# A helical minibinder against a MORN repeat protein

Target, a MORN repeat variant from Salipaludibacillus aurantiacus: MVKYNVVKIEYHDKNGKKIKFDCQDVELFDNTPEYTGYWSAERVTYKDFRLTEKNRSQFIFYTDQHIRLEGRGAVQSNGQNGYSIIGEGELVRK

Starting binder, 64 residues: DRADIRLLEDLLRNGTPETQQDYALVFGRKAARGELSEEQIRLLRELDREVRAAEEAEEAAAQQ

Predicted structure:
Amino acid sequence: MVKYNVVKIEYHDKNGKKIKFDCQDVELFDNTPEYTGYWSAERVTYKDFRLTEKNRSQFIFYTDQHIRLEGRGAVQSNGQNGYSIIGEGELVRK
Amino acid sequence: DRADIRLLEDLLRNGTPETQQDYALVFGRKAARGELSEEQIRLLRELDREVRAAEEAEEAAAQQ
Repeated sequence: MVKYNVVKIEYHDKNGKKIKFDCQDVELFDNTPEYTGYWSAERVTYKDFRLTEKNRSQFIFYTDQHIRLEGRGAVQSNGQNGYSIIGEGELVRK
Repeated sequence: DRADIRLLEDLLRNGTPETQQDYALVFGRKAARGELSEEQIRLLRELDREVRAAEEAEEAAAQQ
């Protein structure tokens, strides 16, 4: 299991518009070395996430180590604690 | 944990698509954090396959 600090997240909304936003205190847990498809990004606190339109998307994560990771995920609200993005497939290094 | 194994087995055998989908997210989050055993991961992968198959069938039906 590998953990990354995420500084920016990118995805496309249902209309194909590219959305990018900066992150604070977001951790990406990646268990790809042991089990492909199991990863999650935690404490995503972006208010304009547009979750009511689409809960599943292809996400690109930009880390503080200047690497990019891409994967399909499902967004889950944690109430006032923000959101989690839960992986539904491979997390691929770009 | 034996309780989570029994739950996953019951979901595979008797779960509705909605319930299967909800628990697939719960266990997937645990799996990402390394909180599941190898047997729990195997059962979760089976559950994920059923959830995906049900989603594809629903999408295909909606396009009829």

The site spans target strand residues such as F29, W39, E42, R56 and I86, and loop residues such as N31, Y35 and Y38. The binder meets it with its second and third helices. All structures and binding effects here are model predictions, so experiments might show something different.

Each mutant is made from, and compared with, the baseline: the best design so far.

## The end of helix 2

Problem: What does R33→Y do in binder helix 2?

Solution: The mutant ranks lower. R33 lies against target F29 and forms a salt bridge with target E42. Tyrosine cannot supply that positive charge, a plausible cause, though the mutant has no reliable placement to inspect.

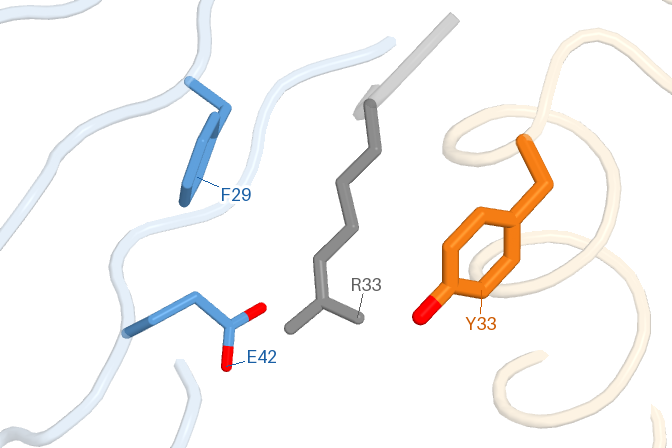
R33→Y laid onto the baseline pose near F29 and E42, with the old side chain gray, the new one orange and target residues blue. These views use one predicted model apiece and draw its polar contacts as dashes; the text follows the consensus of the predictions, so the two can differ.

Problem: How does the neighboring substitution A32→I fare?

Solution: It comes out behind in the prediction. A32 nestles against target W39 and S40, while the isoleucine mutant cannot be docked with confidence. A branched side chain probably needs more room than this spot offers.

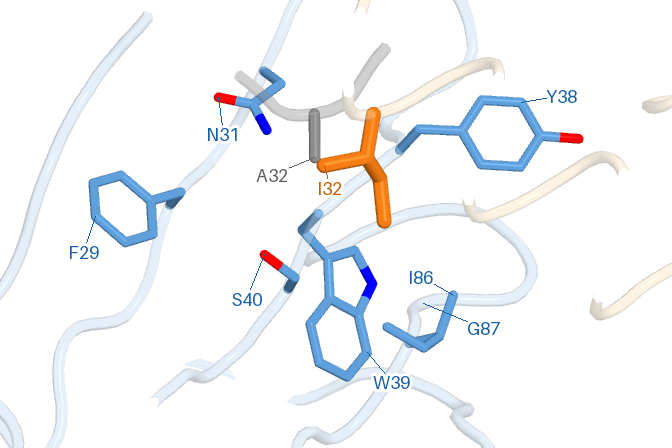
A32→I among target residues including W39 and S40.

## The start of helix 3 and its neighbors

Problem: What follows from E38→P in binder helix 3?

Solution: It is predicted to be tolerated, with little change in rank. Both residues only graze target Y35, and a helix's first turn often accommodates proline. A salt bridge appears between binder D22 and target K54, but the baseline stays.

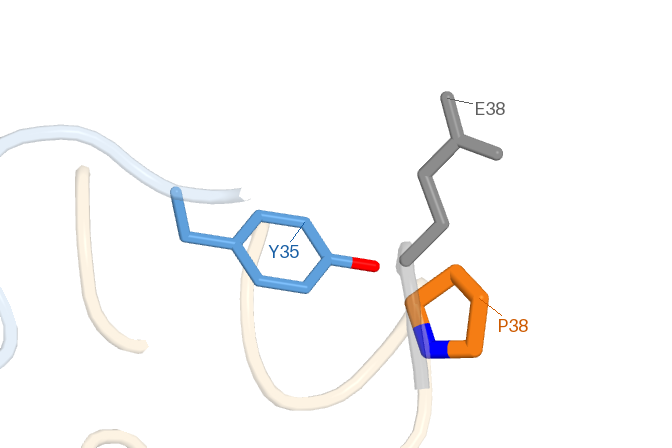
E38→P beside target Y35.

Problem: And I41→G, a turn further along?

Solution: This mutant is predicted to bind worse. I41 gives target Y35 a hydrophobic partner. Glycine removes it and tends to loosen helices, and either effect could explain why the pose becomes uncertain.

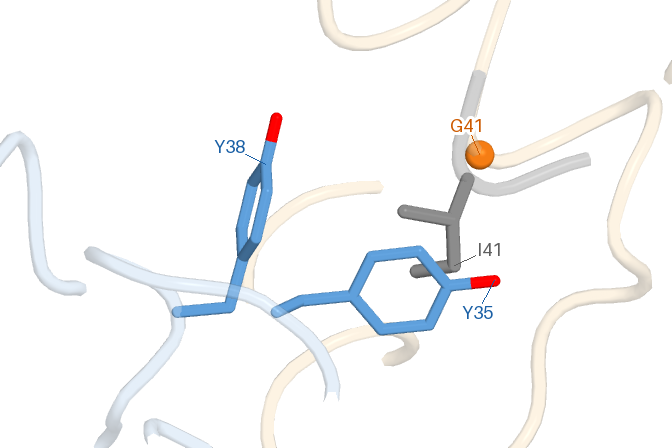
I41→G near target Y35 and Y38.

Problem: Back on helix 2, what about A32→N?

Solution: It ranks lower, and no dependable pose replaces alanine's fit against target W39 and S40. With a polar and a hydrophobic replacement both behind, size looks like the shared difficulty.

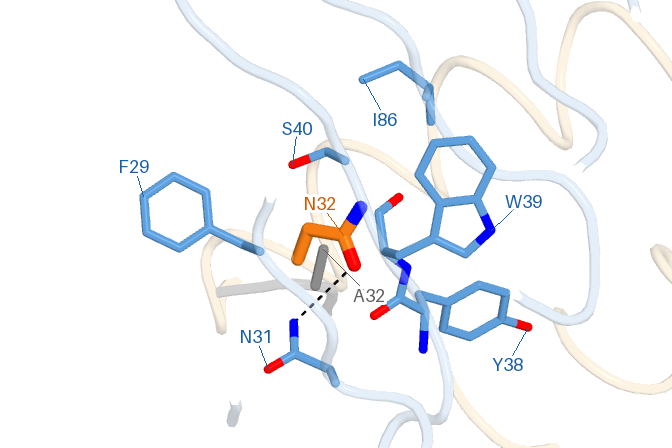
A32→N with target residues including W39 and S40.

## Around target Y38 and R56

Problem: How do Q21→Y in helix 2 and D48→E in helix 3 perform together?

Solution: The pair comes out ahead in the prediction and becomes the baseline. Q21 hardly reaches target R56, whereas Y21 rests against it, as aromatic rings often do with arginine. The longer E48 keeps aspartate's hydrogen bond to target Y38 and adds packing there. Neither substitution is tested alone, so the credit cannot be divided.

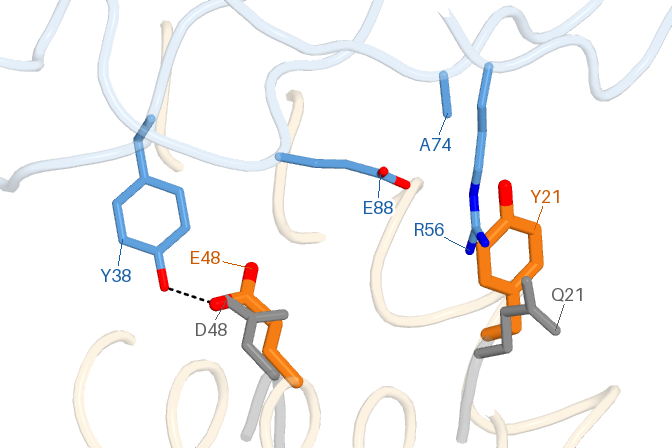
Q21→Y and D48→E with target residues including R56 and Y38.

Problem: What is the effect of A31→Q in helix 2?

Solution: It is predicted to be severely damaging. A31 sits against target Y38, and its backbone hydrogen-bonds to target N31. The mutant's position is unresolved, but glutamine likely crowds this close approach.

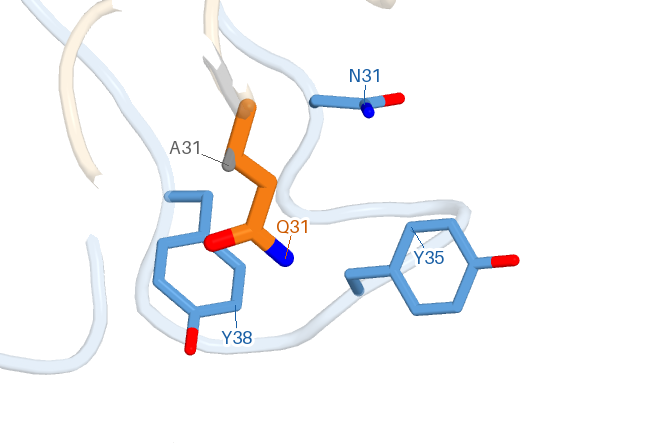
A31→Q laid onto the baseline pose near target N31, Y35 and Y38.

Problem: What happens when R45→E and E55→N are combined in helix 3?

Solution: The mutant ranks far lower, with no trustworthy pose. In the baseline, R45 lies along target Y38 and E55 forms a salt bridge with target R56. One substitution shortens a side chain and reverses its charge, while the other removes a charge. Either or both could be responsible.

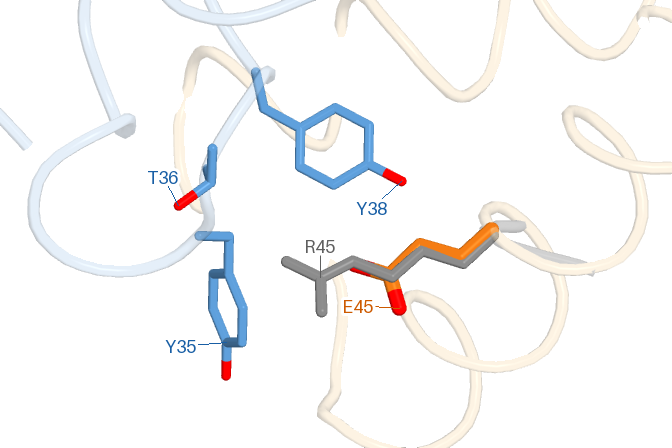
R45→E laid onto the baseline pose near target Y35, T36 and Y38.

Problem: How does E55→P do by itself?

Solution: It is predicted to destabilize the complex. The salt bridge with target R56 dwindles to marginal contact, and the one between binder R33 and target E42 also disappears. Proline may distort the helix as well, so the lost charge need not be the whole explanation.

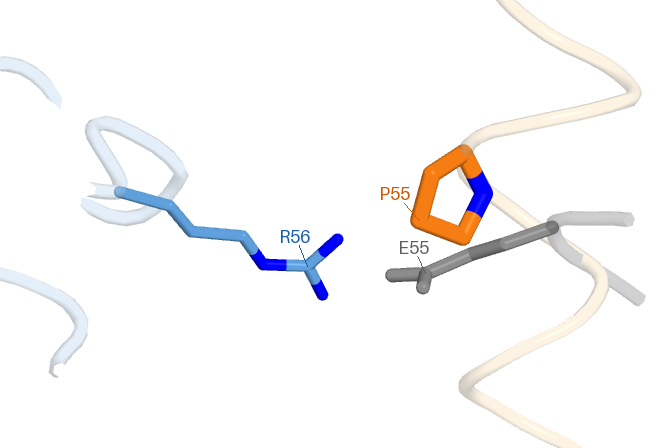
E55→P beside target R56.

Problem: Where does E48→F leave the binder?

Solution: Far behind in the prediction, without a credible docking. E48 both touches target Y38 and hydrogen-bonds to it. Phenylalanine cannot make that bond and is bulkier, which suggests the spot wants a polar partner for the tyrosine hydroxyl.

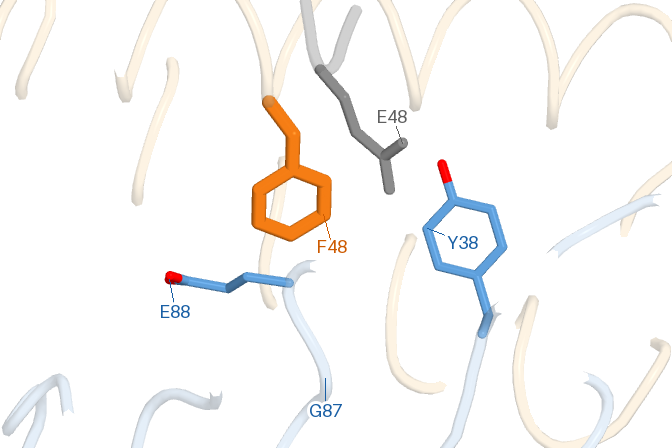
E48→F near target Y38, G87 and E88.

Problem: What does A31→L do?

Solution: It is predicted to bind much worse, and its placement is uncertain. Leucine, like glutamine, extends well beyond alanine's methyl group. Room beside target N31 and Y38 seems to matter more than polarity.

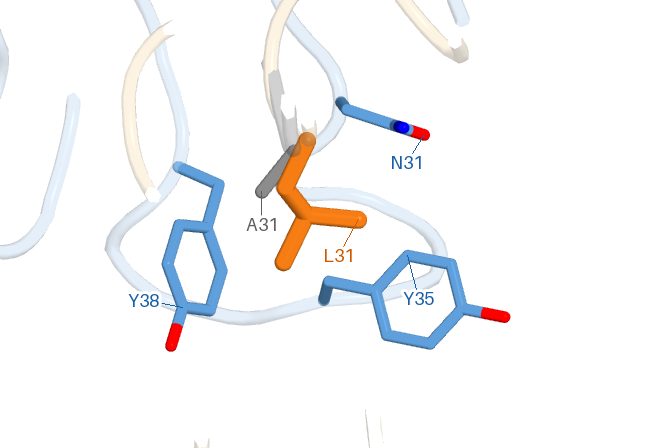
A31→L near target N31, Y35 and Y38.

## Around target I86 and the Y35–Y38 loop

Problem: What comes of L25→G in the middle of helix 2?

Solution: The mutant ranks far higher and is the new baseline. L25 presses against target I86, while glycine only brushes Q76 and I86, and binder R29 loses its hydrogen bond to target N78. These losses do not explain the gain. Possibly, removing the side chain lets the helix settle better against the strands.

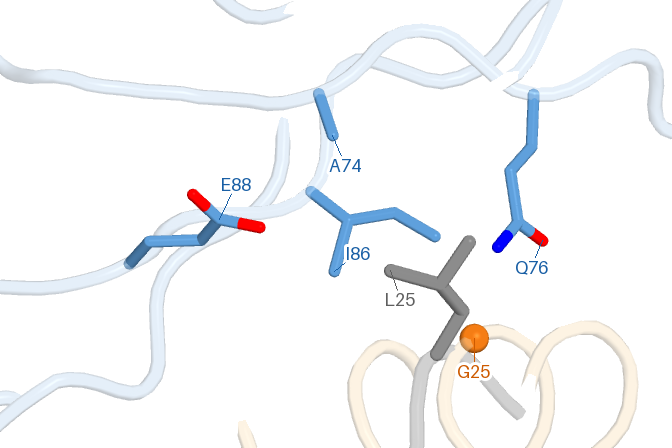
L25→G near target residues including Q76 and I86.

Problem: How does G25→N fare alongside E48→S?

Solution: The combination is predicted to be strongly destabilizing, and no pose is convincing. Asparagine adds bulk by target Q76 and I86, while serine may be too short to reproduce E48's contacts with target Y38. Their separate effects are unknown.

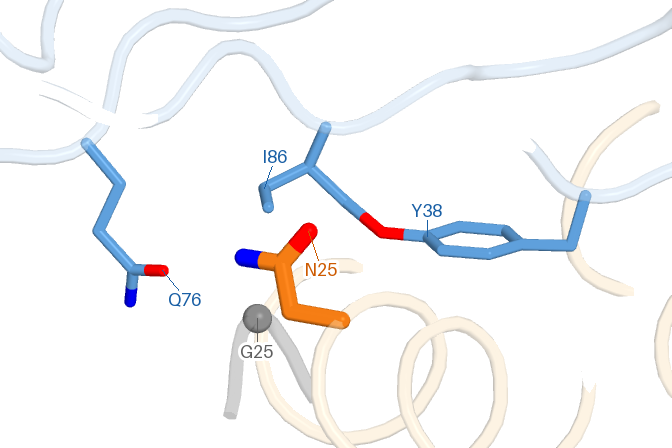
G25→N with target Y38, Q76 and I86.

Problem: And G25→T alone?

Solution: It comes out behind in the prediction. Threonine hydrogen-bonds to target Q76 and fits against Q76 and I86. Binder R29 regains its bond to target N78 but loses packing with target E42. As with leucine, extra contact accompanies a lower rank than glycine's, suggesting that a side chain here hinders the overall fit.

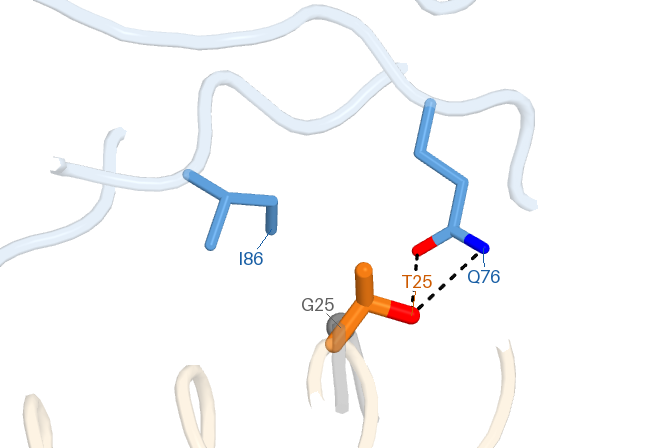
G25→T beside target Q76 and I86.

Problem: What does E38→P do on the present baseline?

Solution: The rank is again essentially unchanged, and the substitution is not kept. Contact with target Y35 remains faint. This time a salt bridge appears between binder E58 and target K54, without evident benefit.

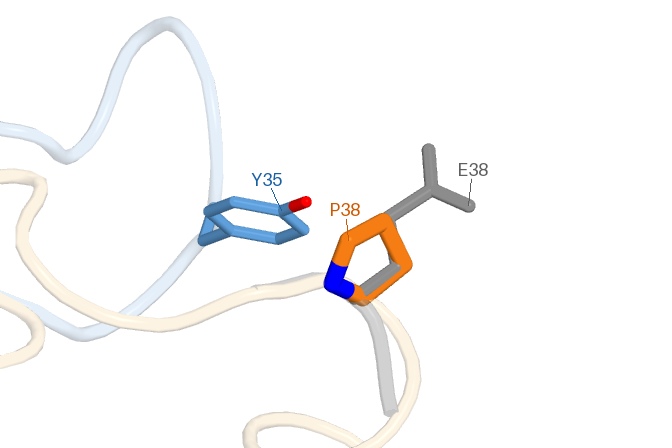
E38→P next to target Y35.

Problem: What is the result of G28→H in helix 2?

Solution: It is predicted to be advantageous and is carried forward. G28 scarcely meets target Y38. Histidine reaches target Y38, I86 and G87, and hydrogen-bonds to the backbone of G37, W39 and G87. Its polar ring apparently fills an open space lined with backbone partners. Binder Y21 also gains a hydrogen bond and packing with target E53, although binder R52 now sits near the like-charged target R56.

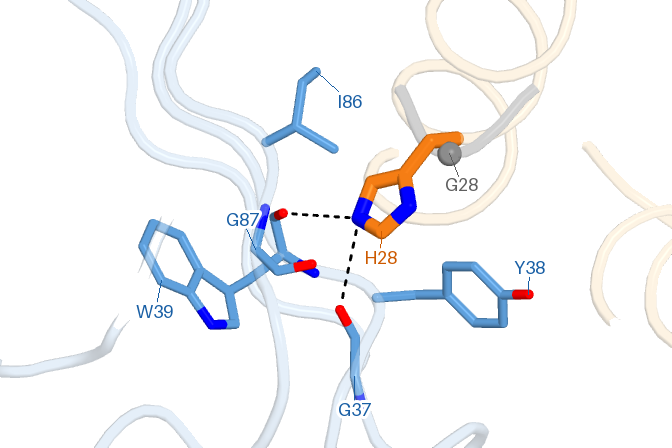
G28→H among target G37, Y38, W39, I86 and G87.

## The whole interface

The best design carries Q21→Y, L25→G, G28→H and D48→E. It ranks far higher than the start, and its predicted interface is confident.

Final binder: DRADIRLLEDLLRNGTPETQYDYAGVFHRKAARGELSEEQIRLLRELEREVRAAEEAEEAAAQQ

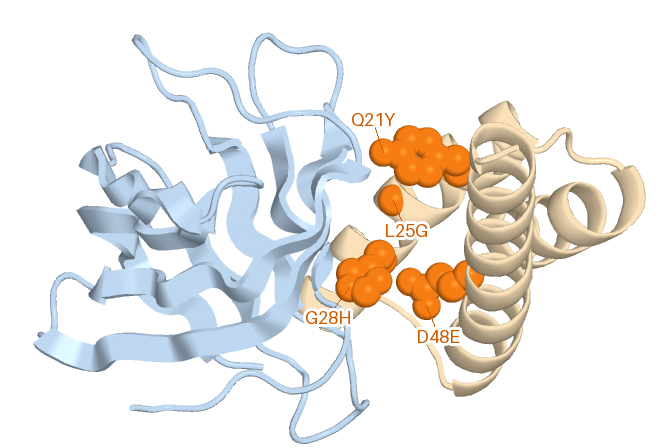
The final complex, with the target pale blue, the binder pale orange and side chains that differ from the start as orange spheres.

On binder helix 2, the predictions favor a close fit: glycine at 25, alanine at 31 beside target N31 and Y38, and alanine at 32 against target W39 and S40. Position 28 has room for histidine, which combines packing with bonds to the target backbone. Arginine is preferred to tyrosine at 33, by target F29, although in the final model it is binder R29 that pairs with target E42. Binder Y21 ends up against target E53, K54 and Q76, but its benefit is never separated from that of E48.

On helix 3, they favor a hydrophobic I41 against target Y35 and Y38, an acidic residue at 48 to hydrogen-bond with Y38, and E55 opposite target R56. Binder L44 and R45 also cover Y38, though neither is tested alone. Position 38 accepts glutamate or proline.

The predictions argue against added bulk at 25, 31 or 32, glycine at 41, phenylalanine at 48 and proline at 55. Extra contacts seem useful only where the target has room for them.